# Editing a nanobody against a putative RNA polymerase sigma factor

A helical tyrosine, with both greasy and charged neighbours, marks the binding site on this target, a putative RNA polymerase sigma factor from the Terrabacteria group. All structures and binding effects described here are inferred by computation, not observed in experiments.

Target sequence: MDIEHLVSKAKLGDKNSLEMILKEFTPTIIKLSSCVYLSSYNMEDLIQEGYLYLFNIIKKYNPKKSKFKTYANISLKNNYNYLIRQNVKYHGELSYNKEINLDKDEMNYFLKDNFNIEDIFIKKALYKSLKSLDKKEFNILIHYYFKDGSLKDFSIKNNMSYYNCIKLKNTALYNLKEKFERVV

Starting nanobody: QVQLVESGGGLVQAGGSLRLSCAASGFTLSGNSAAWYRQAPGKEREWVAAILGYSNPQRYADSVKGRFTISRDNAKNTVYLQMNSLKPEDTAVYYCNVLRIGSGLLPKLYWGQGTQVTVSA

Here is the predicted structure of the unmutated complex.
Amino acid sequence: MDIEHLVSKAKLGDKNSLEMILKEFTPTIIKLSSCVYLSSYNMEDLIQEGYLYLFNIIKKYNPKKSKFKTYANISLKNNYNYLIRQNVKYHGELSYNKEINLDKDEMNYFLKDNFNIEDIFIKKALYKSLKSLDKKEFNILIHYYFKDGSLKDFSIKNNMSYYNCIKLKNTALYNLKEKFERVV
Amino acid sequence: QVQLVESGGGLVQAGGSLRLSCAASGFTLSGNSAAWYRQAPGKEREWVAAILGYSNPQRYADSVKGRFTISRDNAKNTVYLQMNSLKPEDTAVYYCNVLRIGSGLLPKLYWGQGTQVTVSA
């Protein structure tokens, strides 16, 4: 399959060529989507972002500068990084997301890595469930389980009794479990 | 059977307005991405606007920003394109497109038949 020929036909409105281009980049879009954690987007939303963006760059593609595959891979990466920046800046997302900083050769290697789609969905569901918790519940779980902080330290920092911190943590774990079971 | 039917096109003078509709049947629009494209005779197909699945963010081509508004009514299973301040350059056949994610996370595209918009000077 000659991707350059498909792009030429897609620019002229050939619907089958457009769909074939999207299918060619499905592994790339899945892999890049797996690196993005945004509470308002599930995995399918992130994949849809990739496909929509790929639609829109076909017109902008210049064959004199590079091959379409190289152009599209880098452009998709940059679009996912843009999506991260916009959601962190305006929506208070955690800095858990790291931008994808890979050059051309590193991108080719990255895209060849195997991945487990089920693990990707589980991780995204967990992140979404954490972000849906009440702010105090989220904070105590992050403090205790992710930052290795003590409940005594949390009680001092938040002007709470130690007993109330235990209650808050147990409530947060219960609510996390309930929200996660609803998602999966 | 999946079907997309556009309507609301016609002849309008420059500066006028039109509202295009895309009614979907055979599947639910909620959770899927919908978009409008246009193609003038002898020109490449051009993306105009999109509305994404669950969070409903809207995207617009620079040429239509501030003049066109995409929206969706899930109860009517319909996507709309409100076109204001129309210019002769907006003359084209407008196509509704839906992107669905199928098995294996593979894309499937559905297109409508198109509706003609003609903007006279």
């Amino acid at each position: 399959m000659d991707i350059e020929h498909l792009v030429s036909k897609a620019k002229l409105g050939d619907k089958n060529s457009l769909e074939m281009i999207l299918k060619e980049f499905t592994p790339t879009i899945i892999k890049l989507s797996s690196c993005v954690y945004l509470s308002s987007y599930n995995m399918e939303d992130l994949i849809q972002e990739g496909y929509l963006y790929l639609f829109n760059i076909i017109k902008k593609y210049n064959p004199k500068k590079s091959k379409f595959k190289t152009y599209a891979n880098i452009s998709l990466k940059n679009n996912y990084n843009y999506l991260i920046r916009q959601n962190v800046k305006y929506h208070g997302e955690l800095s858990y997301n790291k931008e994808i900083n890979l050059d051309k050769d590193e991108m080719n290697y990255f895209l060849k890595d195997n991945f487990n789609i089920e693990d990707i969905f589980i991780k995204k569901a967990l992140y979404k469930s954490l972000k849906s918790l009440d702010k105090k519940e989220f904070n105590i779980l992050i403090h205790y389980y992710f930052k290795d902080g003590s409940l005594k330290d949390f009680s001092i920092k938040n002007n709470m009794s130690y007993y109330n911190c235990i209650k808050l943590k147990n409530t947060a774990l219960y609510n996390l479990k309930e929200k996660f079971e609803r998602v999966v | 059977q999946v079907q997309l039917v556009e309507s609301g096109g016609g002849l309008v003078q420059a500066g006028g307005s039109l509202r295009l509709s895309c009614a979907a049947s055979g599947f639910t629009l909620s959770g899927n991405s919908a978009a409008w494209y246009r193609q003038a005779p002898g020109k490449e197909r051009e993306w105009v606007a999109a509305i994404l699945g669950y969070s409903n963010p809207q995207r617009y081509a620079d040429s239509v920003k501030g003049r066109f508004t995409i929206s969706r009514d899930n109860a009517k299973n319909t996507v709309y394109l409100q076109m204001n301040s129309l210019k002769p350059e907006d003359t084209a056949v407008y196509y509704c497109n839906v992107l669905r994610i199928g098995s294996g996370l593979l894309p499937k595209l559905y297109w409508g038949q198109g509706t003609q918009v003609t903007v006279s000077a």

That tyrosine is the target's Y51, and the nanobody's CDR3 loop lies against it. Numbering runs sequentially along each chain, without an antibody scheme. Every replacement is in the binder, and each mutant is built on and compared with the baseline, the best design so far.

## R59->K/P107->R

Problem: Could you tell me whether R59->K/P107->R is likely to hurt the interaction?

Solution: Yes, it is predicted to hurt badly. In the baseline, R59 of CDR2 forms a salt bridge with target E49, while P107 of CDR3 rests against target L22, K23 and Y51. The mutant cannot be placed reliably. Arginine at 107 may both loosen the loop and repel target K23, but either replacement could be responsible.

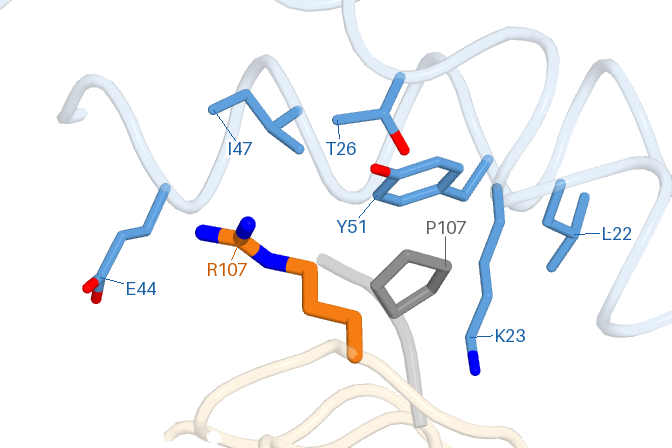
P107->R is overlaid on the earlier pose near target L22, K23 and Y51, with the old side chain gray, the new one orange and target residues blue. Each close-up shows one of several predicted models, with close polar atoms joined by dashes; the text goes by what most predictions agree on, which may be fewer bonds.

## L105->V

Problem: Does the L105->V mutant bind the target more tightly than the baseline?

Solution: No, predicted binding is much weaker. L105 in CDR3 nestles against target I30, I47 and F121, and its backbone hydrogen-bonds to target Y51. Valine keeps no stable contact, probably because it is too short to reach this hydrophobic patch. The binder shifts, and its K108 loses a salt bridge with target E19.

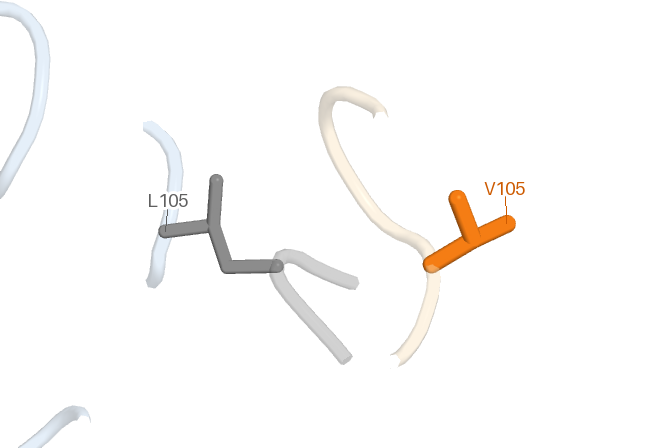
L105->V is shown with the old binder overlaid on the new pose and no target residue near enough to draw.

## Y54->N/N97->D

Problem: Can Y54->N/N97->D out-bind the baseline?

Solution: No, it falls short in the prediction. Y54 in CDR2 lies against target N42 and D45, and N97 in CDR3 only grazes target F55. Neither new residue holds a contact. Losing the broad ring is a plausible cost, though the added negative charge may also matter.

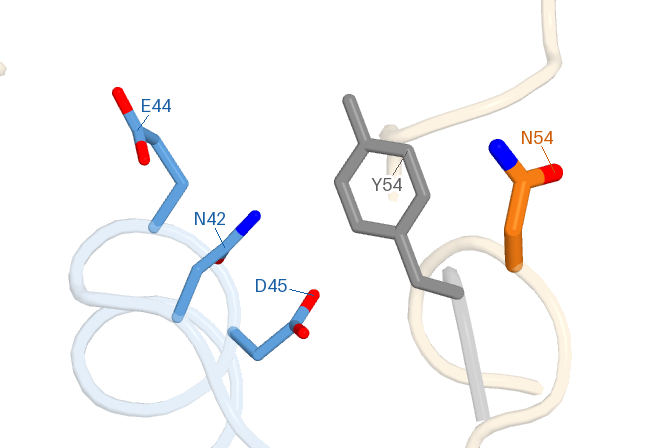
Y54->N is shown with target N42, E44 and D45.

## L52->N

Problem: Does L52->N leave binding unchanged?

Solution: No, predicted binding drops sharply. The binder's L52, in CDR2, leans on target E49. Asparagine hydrogen-bonds to that residue and to the backbone of target D45, but CDR3 loses its contacts with target F121 and T26. The new bonds may not repay the cost of stripping water from a polar side chain.

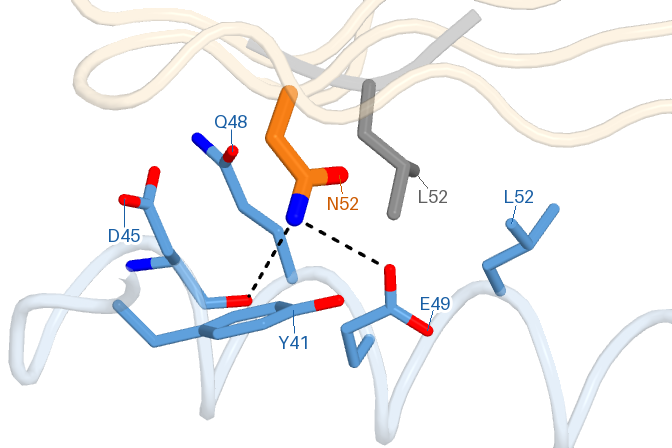
L52->N is shown among target Y41, D45, Q48 and E49.

## G104->R

Problem: Is G104->R likely to hurt the interaction?

Solution: Yes, the prediction is that it does. G104 in CDR3 just brushes target T26 and I30. Arginine finds no lasting partner, and although binder L105 picks up target I117, the salt bridge from binder K108 to target E19 disappears.

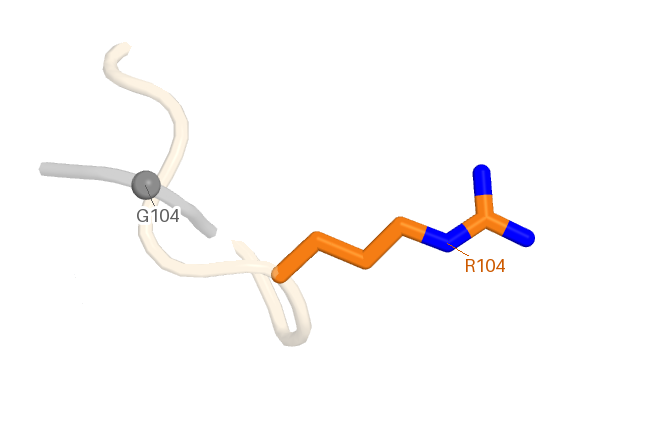
G104->R is shown with the old binder overlaid on the new pose and no target residue within drawing range.

## G104->L

Problem: Does G104->L bind the target more tightly than the baseline?

Solution: No, it is expected to bind more weakly. Leucine also makes no stable contact, and binder L106 comes away from target T26. Since a charged and a hydrophobic side chain both lose out, the loop probably needs glycine's small size or backbone freedom here.

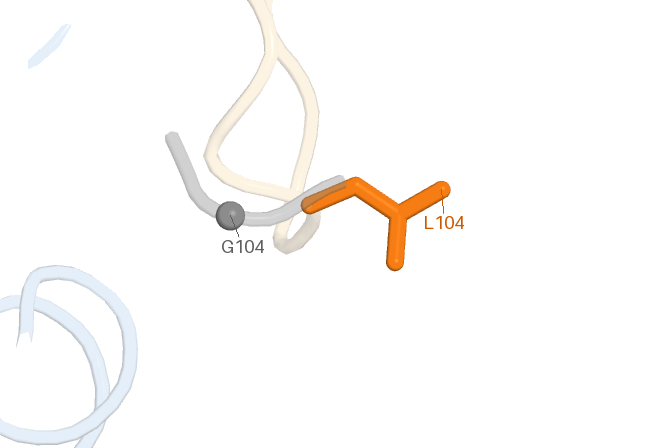
G104->L is shown with the old binder overlaid on the new pose, with no target residue close enough to appear.

## L105->Y

Problem: Can L105->Y out-bind the baseline?

Solution: Yes, it is predicted to, and it becomes the baseline. Tyrosine keeps leucine's contacts with target I30 and I47 and the backbone bond to target Y51, while trading target F121 for M43 and E44. A long ring with a polar tip plausibly suits a greasy patch with an acidic rim. Binder L109 also gains a backbone hydrogen bond to target E19.

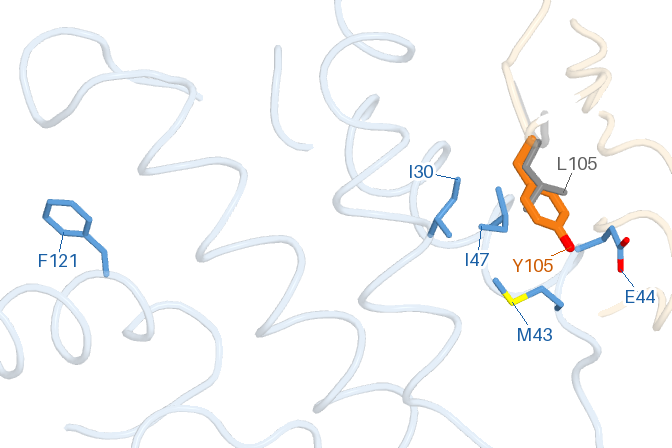
L105->Y is shown with target I30, M43, E44, I47 and F121.

## S30->I/I101->L

Problem: Does S30->I/I101->L leave binding unchanged?

Solution: No, computed binding goes up, and both replacements are carried forward. In CDR3, I101 touches target Q48 and Y51, and leucine extends that coverage to target E44 and I47. Position 30 in CDR1 holds no contact before or after. Leucine offers the more visible explanation, but neither replacement is isolated.

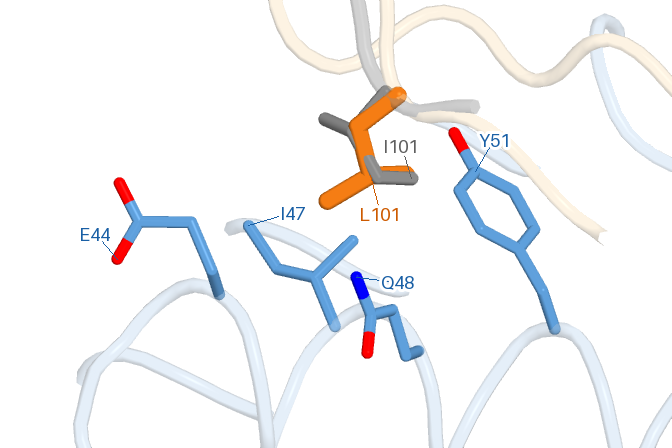
I101->L is shown against target E44, I47, Q48 and Y51.

## L101->I/Y105->L

Problem: Would you expect L101->I/Y105->L to hurt the interaction?

Solution: Yes, it likely does. Both CDR3 positions revert to their starting residues. Isoleucine touches the same target residues as L101, while leucine at 105 exchanges target E44 for I117. Hydrogen bonds to target Q48, N56 and E19 vanish elsewhere. The result agrees with the earlier predicted benefit of Y105.

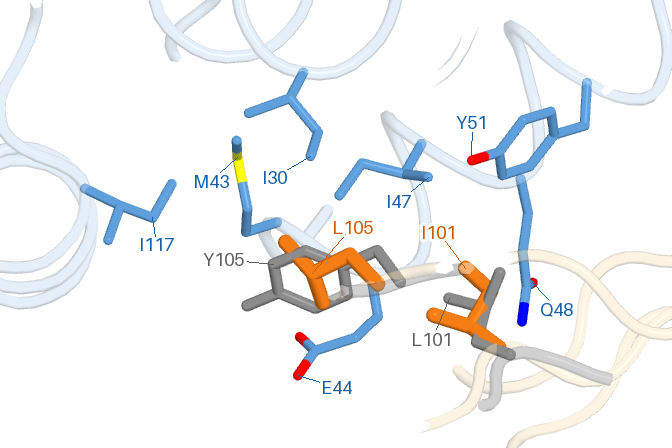
Y105->L and L101->I are shown with target I30, E44, I47, Q48, Y51 and I117.

## L101->Y/P107->R

Problem: Does L101->Y/P107->R bind the target more tightly than the baseline?

Solution: No, modelled binding is far weaker. L101 and P107 both rest on target Y51, and with them replaced no dependable pose emerges. Both mutants containing P107->R behave this way, which casts suspicion on it, but tyrosine at 101 could also crowd the target's helix.

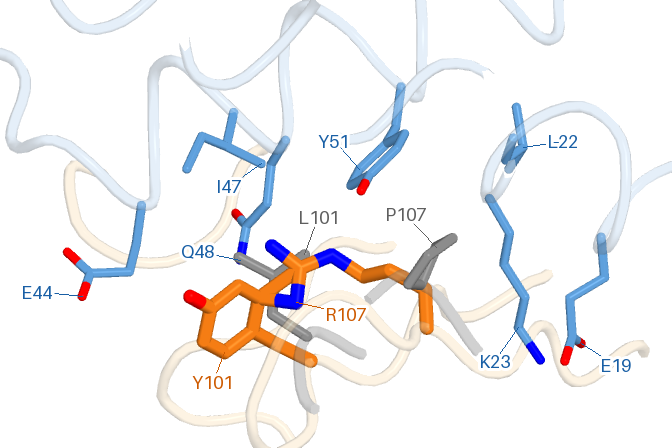
L101->Y and P107->R are overlaid on the earlier pose near target L22, K23, I47, Q48 and Y51.

## L101->V

Problem: Can L101->V out-bind the baseline?

Solution: No, it is predicted to fall short. Valine still meets target I47, Q48 and Y51 but no longer reaches E44. Leucine's extra length probably fills this surface more completely.

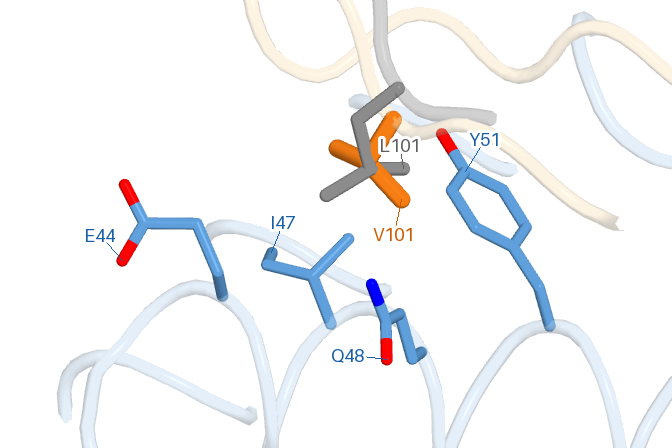
L101->V is shown beside target E44, I47, Q48 and Y51.

## Y105->P

Problem: Does Y105->P leave binding unchanged?

Solution: No, expected binding falls steeply, and the mutant has no trustworthy pose. Y105 covers target I30, E44 and I47 and bonds to target Y51 through its backbone. Proline has little reach, lacks an amide hydrogen and constrains the loop, any of which could disrupt that arrangement.

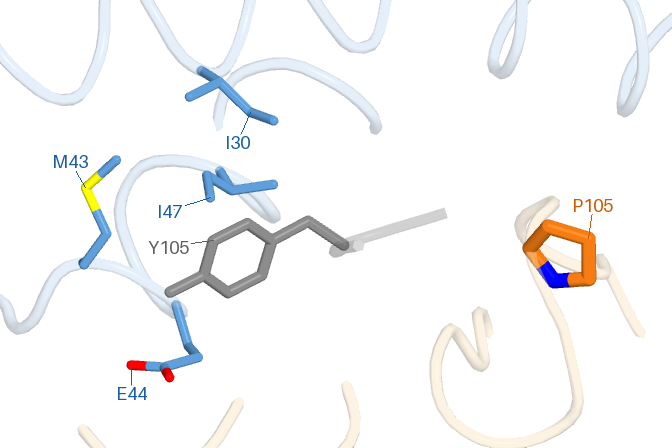
Y105->P is overlaid on the earlier pose near target I30, M43, E44 and I47.

## S33->A/Y105->L

Problem: Could you say whether S33->A/Y105->L is likely to hurt the interaction?

Solution: No, the predicted interaction stays about the same, so the baseline is kept. In CDR1, alanine gives up serine's hydrogen bond to target Q48 but still touches it. Leucine at 105 swaps target E44 for F121, and binder L52 gains target Y41. Since tyrosine earlier beat leucine at 105, alanine may be offsetting a loss there.

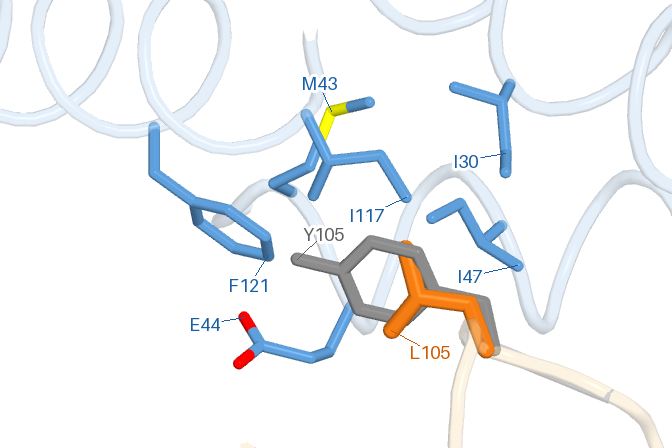
Y105->L is shown with target I30, E44, I47 and F121.

## N32->Q/S33->A

Problem: Does N32->Q/S33->A bind the target more tightly than the baseline?

Solution: Yes, it is predicted to, and both replacements join the baseline. Position 32 in CDR1 only skims target Q48 with either side chain, and A33 again rests on that glutamine without a hydrogen bond. Binder L52 moves from target E49 to Y41, and binder K108 settles against target E19. A subtle reseating may explain the gain, which cannot be assigned to either replacement alone.

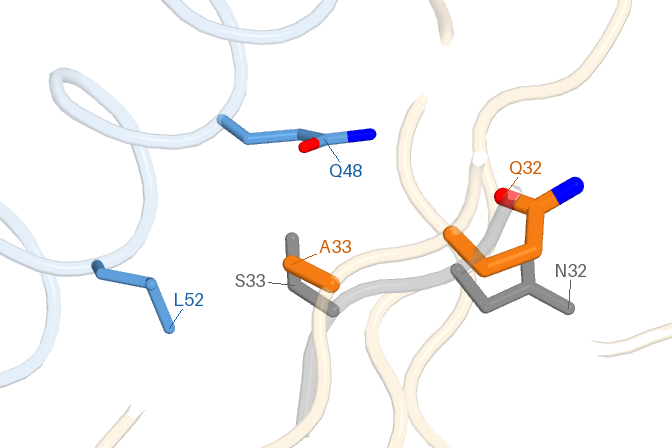
S33->A and N32->Q are shown with target Q48 and L52.

## Y105->V/L109->Y

Problem: Can Y105->V/L109->Y out-bind the baseline?

Solution: No, it falls far short in the prediction. Valine at 105 again loses hold of the target. At 109, also in CDR3, tyrosine keeps leucine's contacts with target L18 and L22 and adds target L52 and F55, but loses the backbone bond to target E19. CDR2 also loses hydrogen bonds to target S40 and Y41. Valine alone was very costly earlier, so the effect of Y109 remains uncertain.

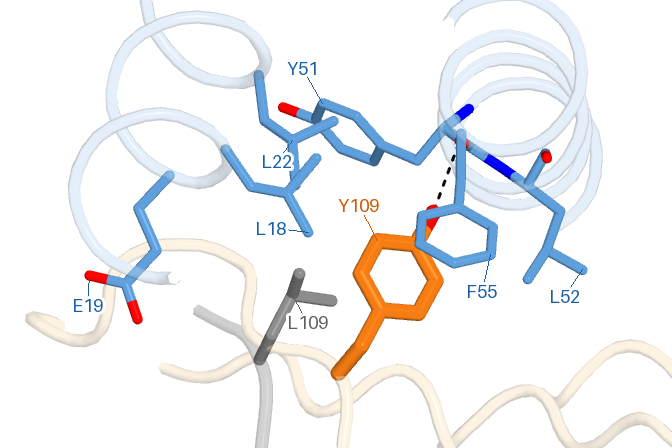
L109->Y is shown among target L18, E19, L22, Y51, L52 and F55.

## What the target wants from a binder

The best design carries S30->I/N32->Q/S33->A/I101->L/L105->Y. It is predicted to bind far better than the starting nanobody, with a confidently modelled interface.

Final sequence: QVQLVESGGGLVQAGGSLRLSCAASGFTLIGQAAAWYRQAPGKEREWVAAILGYSNPQRYADSVKGRFTISRDNAKNTVYLQMNSLKPEDTAVYYCNVLRLGSGYLPKLYWGQGTQVTVSA

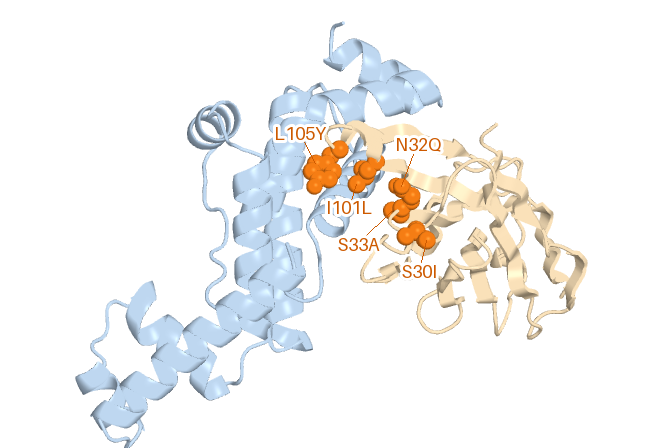
The final complex is shown with the target pale blue, the binder pale orange and the side chains that differ from the start as orange spheres.

The predictions favor a largely hydrophobic CDR3 around target Y51. Binder position 105 does best with tyrosine, long enough to span target I30, I47 and E44, with leucine the runner-up. Position 101 prefers leucine to the shorter valine, and position 104 prefers glycine. Binder P107 and L109 cover the patch around target L22, while binder K108 pairs with target E19.

In CDR2, the predictions support keeping L52, Y54 and R59 against the target's stretch from Y41 to E49, though only L52 is tested alone. In CDR1, Q32 with a small A33 is favored beside target Q48.

They argue against valine or proline at 105, bulky side chains at 104, asparagine at 52 and, less certainly, arginine at 107. On this surface, close packing appears to matter more than added hydrogen bonds.